Side-chain requirements of a nanobody designed against NfuA

The target is the Fe/S biogenesis protein NfuA from Ruthia magnifica subsp. Calyptogena magnifica.

Target sequence: MFDITDEAKVYVADLFAQQDEKDLGLKVDVEKAGTPAAVVTFNFCFPKELSKTYKKFEYEGFYAYIDELNFEYLKDSEVALKDAGTGKKLTITAPNTKGKEPKEDAPLEEKIKYVIAANINPGLASHGGFVELVEITKHMDVILNFGGGCQGCSSVKSTLEQGVEAQLKMSFPEIKSVRDVTDHSNTDNAYI

Starting nanobody, numbered sequentially along the chain: EVQLVESGGGVVQPGRSLRLSCAASGFKLKRYGMHWVRQAPGKGLEWIGNIGVRGDTNYNPSLKSLVTISRDDSTNTLYLQMNSLRAEDTAIYYCARSDSMDNFDPGDLGNLQSWGKGTLVTVSS

This is the structural model for those sequences.
């Protein structure tokens, strides 16, 4: 189950003791749960602003709020306190947040989704962007949707597409091309 | 709306000190990790340091003896004190807010969610 070390509990309780507001809680979230890009985050929260799927857990000196949709991803996890240079930092060991790497005989679609999540999207996240797989054609064209900060940024989009294509082709040499879903939808030709 | 506004930049002589300010609105500084980052002309982003929700500070090891980060919760203002300024300290200086209470990675500036517009510091004789 989700666990917090005694040392981390004391640290968190001290953070809340320094706050003037008694309605604050600790929100523990798993962003992109079930993917290689999954990240656990810790934030102050007001419980009344949380969705109805959050469950309340009582600790000495604070309450934690965890989305029940993330319970399986936080199974066997432990929040600990670690030295970070000159200070202390909350860390988490969470073996179930990222899902499983596909086996070599898995469908190509699953292997491509994993590489996008593990290798490509982390690099794009520094610019606020991401890609997602739309389809793989029978001719081995990989069709992507560029989202987030990549949308509407026409001058940078071509460079990002070329970098993503290069990364995918390195991992999967059988890929013929990589296309934006918009470019793929404009493949109609004149017959006159 | 979350806003961060840096000020206190300008032209300063080498060897002098300068204090930059970052006024925050739309959130309370004490609830987030806050960072200073700079970009020298023709260079990439360089992390200077942060102040955590407990008021603990961490610094880029190469700058540790030259800088101090502090905050004033009553005015919701973050500060960067710089001492013994050198020509290589010429840069645009940004304040930024972490996307998590206590999560930071000095090598991954992409987790900094909100950025100010920056203030230019020019160290010139």

All structures and binding effects described here are computed predictions that only experiments could confirm.

1. The first variant carries M101W in CDR3. The starting design cannot be placed reliably on NfuA, so Met101 has no assignable contacts. The substitution is predicted to boost binding, and the variant becomes the working design. Trp101 lies against target Val12, Leu15, Phe16, Leu26, Phe42, Asn43, Phe44 and Leu90, and its backbone hydrogen-bonds to that of Phe42. The large indole ring probably anchors the loop in this mostly hydrophobic patch between helix and strands.

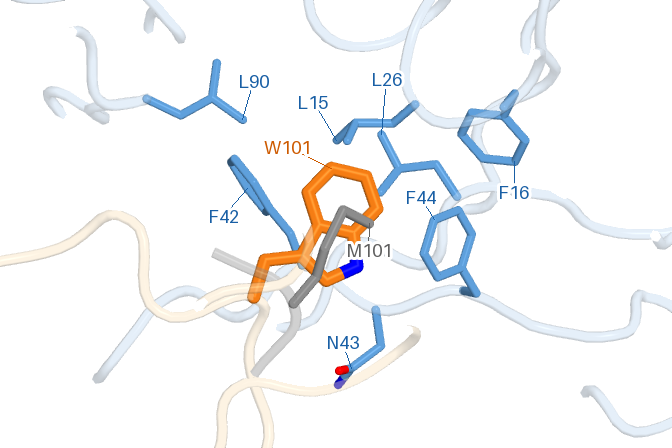
M101W beside target Leu15, Phe16, Phe42 and Phe44, with the old side chain gray, the new one orange and target residues blue. Each close-up shows one of several predicted models, with close polar atoms joined by dashes; only those that persist from model to model count as bonds in the text.

2. W101I puts a smaller, β-branched side chain in place of the tryptophan occupying that patch. Predicted affinity decreases, and Trp101 stays. No dependable binding mode emerges, which suggests that isoleucine lacks the reach or shape to hold the loop there.

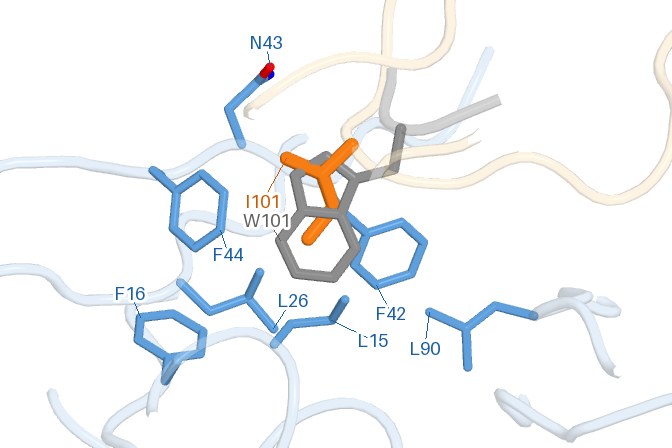
W101I with target Leu15, Phe16, Leu26, Phe42 and Phe44.

3. V53W/R54Y places aromatic residues in CDR2, where Val53 touches target Leu15, and Arg54 rests on target Tyr11 and Leu15 while forming a salt bridge with Asp14. The variant underperforms in silico and is set aside. Its orientation on NfuA is uncertain. Crowding against the helix and loss of the salt bridge are both plausible causes, but the substitutions cannot be judged separately.

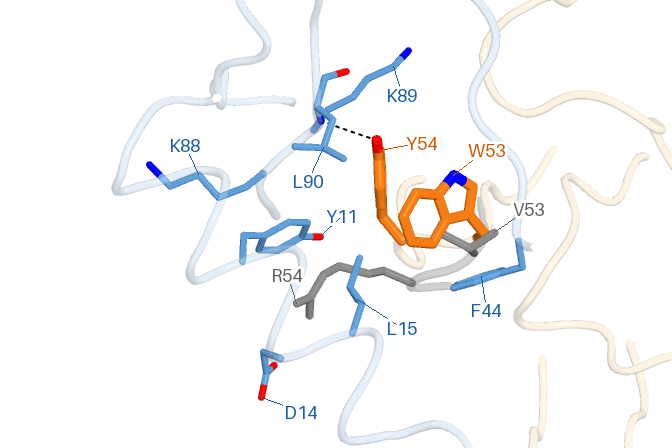
V53W/R54Y with target Tyr11, Asp14, Leu15 and Phe44.

4. R54V/L112D shortens the same helix-facing arginine and adds a negative charge in CDR3 at Leu112, which has no consistent target contact. The pair is predicted to diminish binding, so the working design is unchanged. Again the complex has no well-defined arrangement. Valine cannot pair with target Asp14, and Asp112 might disturb the nanobody's own loop, so either could be responsible.

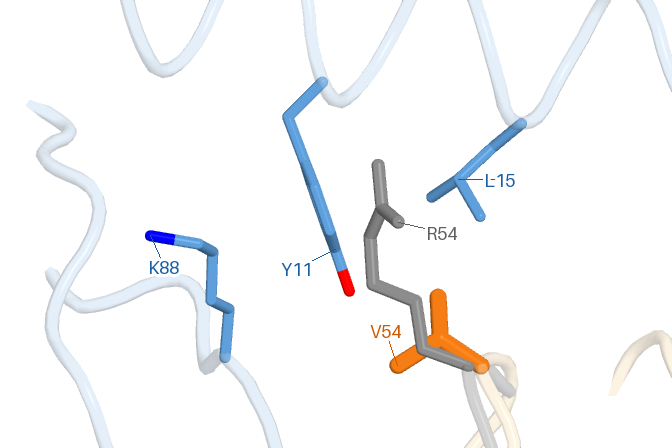
R54V with target Tyr11, Leu15 and Lys88, the old binder overlaid on the new pose.

5. N58E/D102L alters CDR2 Asn58, which hydrogen-bonds to target Thr86, and CDR3 Asp102, which has no stable partner on NfuA. Predicted affinity increases, and both substitutions are carried forward. In a shifted pose, Glu58 meets target Gly85 and forms a salt bridge with Lys89, while Leu102 covers target Val40, Thr41, Phe42, Leu90, Thr91 and Ile92. New backbone hydrogen bonds join binder Thr57 to target Thr86 and binder Asn103 to target Leu90, although Trp101 leaves Leu90. Charge pairing and nonpolar burial against the strands may both contribute.

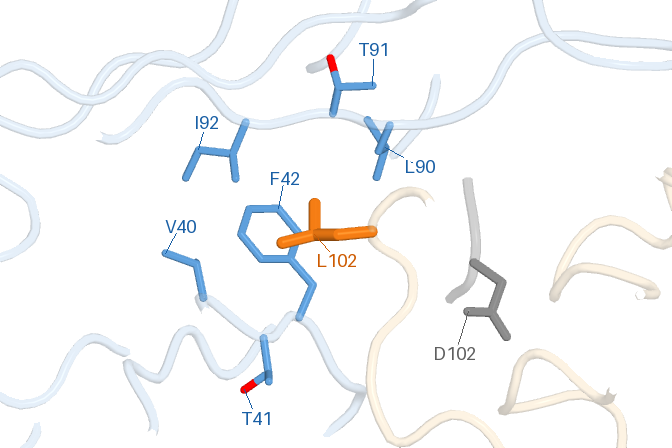
D102L with target Val40, Phe42, Leu90 and Ile92, the old binder overlaid on the new pose.

6. W101F reduces the aromatic ring system that contacts target Leu15, Phe16, Leu26 and Phe42 through Phe44. This variant probably underperforms in silico, and tryptophan is retained. Phe101 keeps most of those neighbors and the backbone bond, and touches target Leu90, but no longer reaches Phe16. Binder Val53 also moves from target Leu15 to Phe44. Poorer coverage of the helix may outweigh a new salt bridge between binder Lys28 and target Glu21.

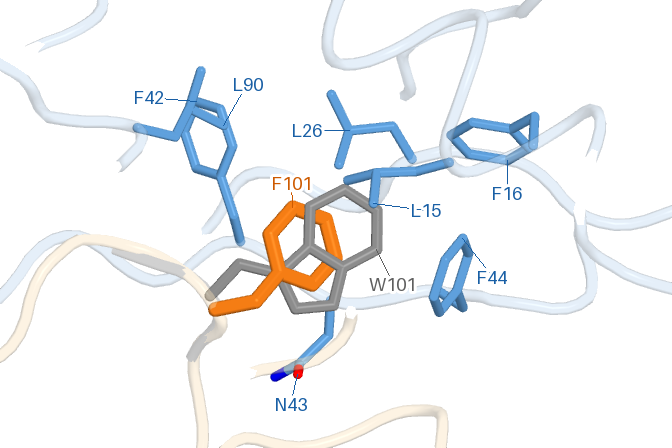
W101F with target Leu15, Phe16, Phe42, Phe44 and Leu90.

7. R54L removes the charge of Arg54, which at this stage lies along target Tyr11 and Leu15. The substitution is predicted to diminish binding and is discarded. Leu54 touches those residues as well as Asp14 and Gln18, but binder Trp101 loses target Phe16, and binder Asn103 loses its backbone bond to target Leu90. This partly polar helix face, with its acidic Asp14, seems better matched by arginine than by a purely nonpolar side chain.

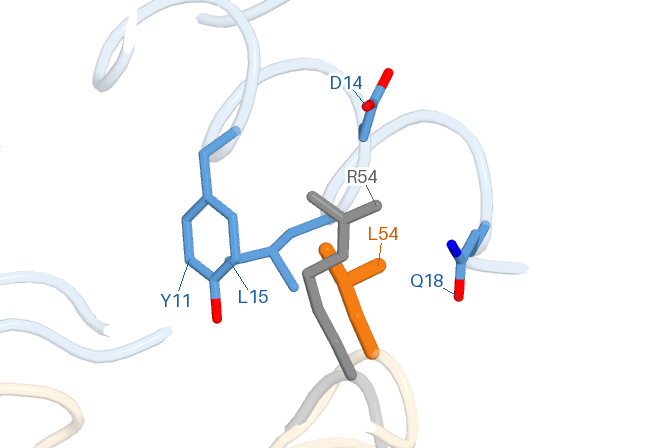
R54L with target Tyr11, Asp14, Leu15 and Gln18.

8. N103I/G110S falls within CDR3. Asn103 sits against target Lys89 and Thr91 and pairs with the Leu90 backbone, whereas Gly110 makes no lasting contact. The variant outperforms the working design in silico and replaces it. Ile103 preserves these interactions and extends to target Ala84, while Ser110 stays off the interface. Isoleucine favors an extended backbone and may support the strand pairing, though an indirect effect of Ser110 cannot be excluded.

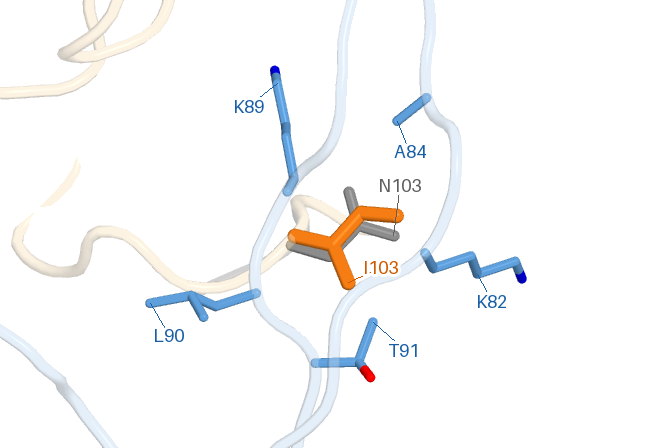
N103I with target Ala84, Lys89, Leu90 and Thr91.

9. D99K reverses the charge of CDR3 Asp99, which lies close to the similarly negative target Glu31 and hydrogen-bonds through its backbone to target Asn43. Predicted affinity increases, so Lys99 joins the working design. It keeps the hydrogen bond and forms a salt bridge with Glu31. Exchanging repulsion for attraction is the likeliest explanation.

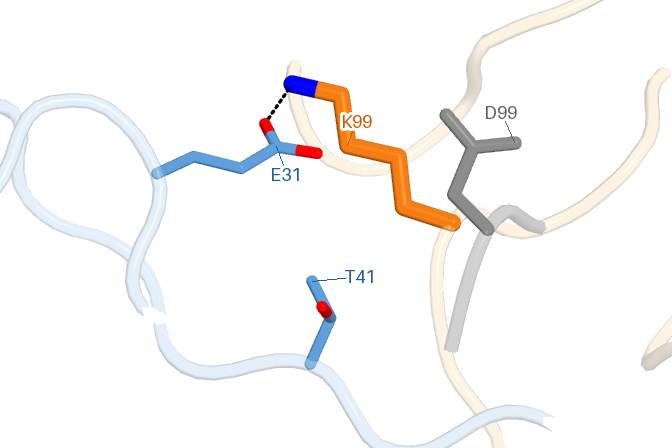
D99K with target Glu31 and Thr41, the old binder overlaid on the new pose.

10. K99S/W101I replaces both the lysine paired with target Glu31 and the tryptophan in the hydrophobic patch. Predicted affinity decreases sharply, and neither substitution is kept. The nanobody shifts and the backbone hydrogen bonds at both positions survive, but Ser99 forms no salt bridge and Ile101 reaches only target Phe42 and Phe44. The combined loss of charge pairing and hydrophobic coverage probably accounts for the size of the drop.

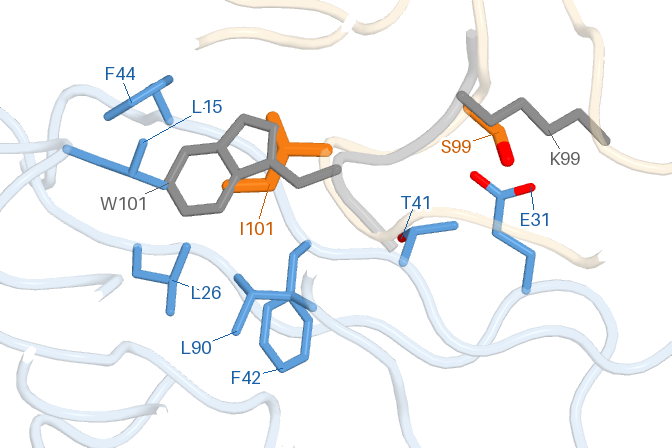
K99S/W101I with target Leu15, Leu26, Glu31, Phe42 and Phe44.

11. R31I/W101L changes CDR1 Arg31, which leans on target Leu24 and Phe44, together with Trp101, which spans the helix and strands. Predicted binding is essentially unchanged, and the working design stands. In an altered pose, Ile31 touches only Phe44, and Leu101 contacts target Phe42 through Phe44 and keeps the backbone bond. Binder Lys28 gains packing against target Glu21 and Phe46 and a salt bridge with Glu21. These gains may offset the lost helix contacts, so tryptophan appears replaceable in at least this combination.

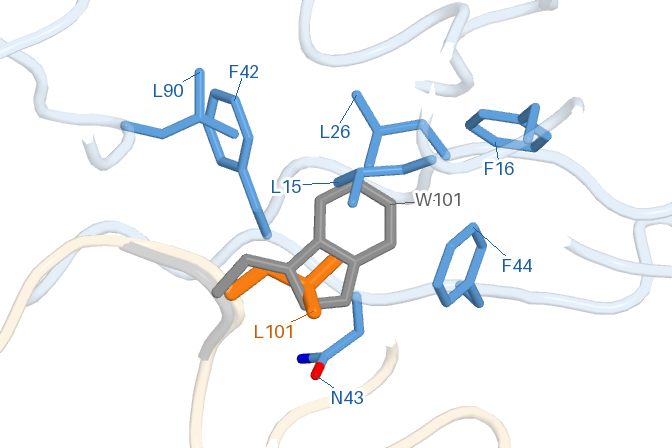
W101L with target Leu15, Phe16, Leu26, Phe42 and Phe44.

12. V53L lengthens the CDR2 valine that touches target Leu15. It is predicted to boost binding slightly and is adopted. Leu53 retains Leu15 and also reaches target Phe44. Nearby, binder Asp56 gains contact with target Gly87, and binder Asn50 loses a hydrogen bond to target Lys89. The extra carbon apparently lets leucine bridge residues that valine touches only one at a time.

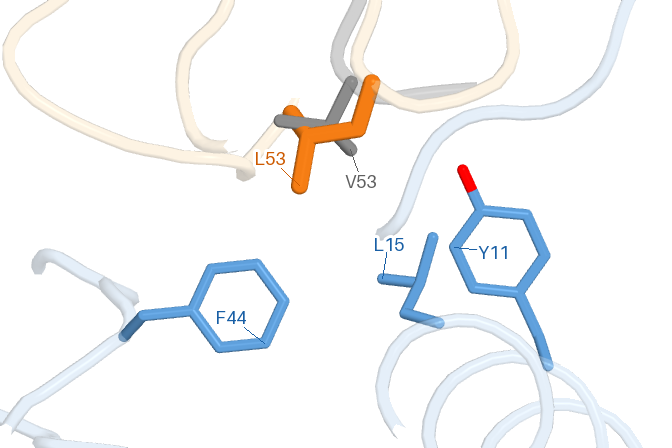
V53L with target Tyr11, Leu15 and Phe44.

13. G52D/D56T relocates a negative charge within CDR2. Gly52 only grazes target Lys89, whereas Asp56 forms a salt bridge with it and lies against target Gly87. The variant performs about as well as the working design in silico and is not taken forward. Asp52 takes over the salt bridge, leaving Thr56 in marginal contact with target Thr86. Binder Thr57 loses its backbone pairing with Thr86, while binder Leu109 gains one with target Ala125. Lys89 seems able to accept an acidic partner from either position.

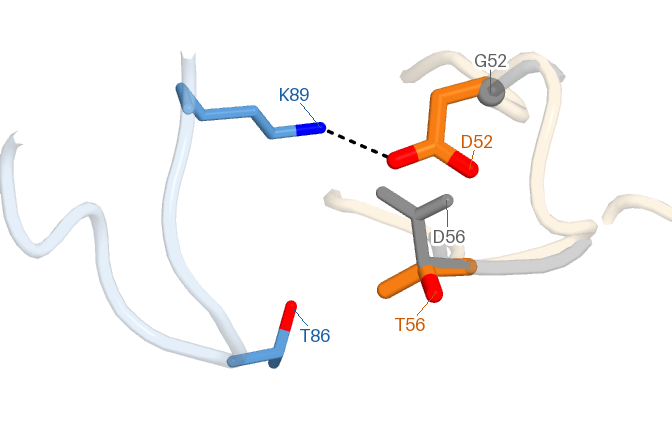
G52D/D56T with target Thr86 and Lys89, the old binder overlaid on the new pose.

14. E58S shortens and neutralizes the glutamate that contacts target Gly85 and pairs with Lys89. Predicted affinity decreases, and Glu58 remains. Ser58 hydrogen-bonds to target Thr86, as the original asparagine does, but neither it nor binder Asp56 now forms a salt bridge with Lys89. The backbone pairing of binder Thr57 is also lost. New contacts elsewhere do not appear to compensate, suggesting that Glu58 helps hold CDR2 against this target loop.

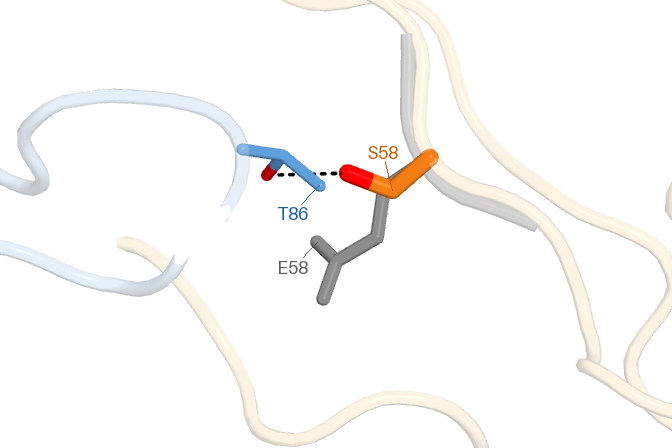
E58S with target Thr86, the old binder overlaid on the new pose.

The best design overall is variant 12, which carries V53L/N58E/D99K/M101W/D102L/N103I/G110S. It far outperforms the starting nanobody in silico, and its interface is predicted with confidence.

Final sequence: EVQLVESGGGVVQPGRSLRLSCAASGFKLKRYGMHWVRQAPGKGLEWIGNIGLRGDTEYNPSLKSLVTISRDDSTNTLYLQMNSLRAEDTAIYYCARSKSWLIFDPGDLSNLQSWGKGTLVTVSS

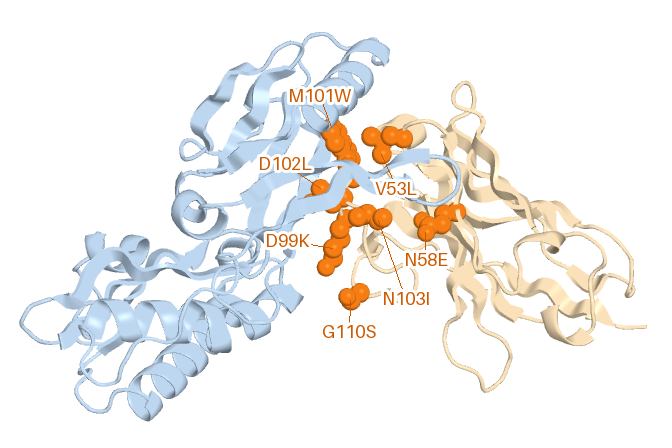
The whole final complex, with NfuA pale blue, the nanobody pale orange and side chains that differ from the start as orange spheres.

The predictions favor a binder whose CDR3 lays hydrophobic side chains across NfuA while pairing with the backbone of target Phe42 and Leu90. Tryptophan at binder position 101 gives the fullest coverage of the patch around target Leu15, Phe16, Leu26, Phe42 and Phe44. Leucine at 102 and isoleucine at 103 extend the packing along the strands, although neither is tested alone, and leucine at 53 adds a little between target Leu15 and Phe44.

Around this center, the predictions favor complementary charges: binder Lys99 facing target Glu31, binder Arg54 near target Asp14, and binder Glu58, with an aspartate at 56 or 52, facing target Lys89. They disfavor an acidic residue at binder position 99, uncharged hydrophobic replacements for Arg54, and serine at 58. At position 101, methionine, isoleucine and probably phenylalanine are best avoided, while leucine holds level in its one test, alongside R31I.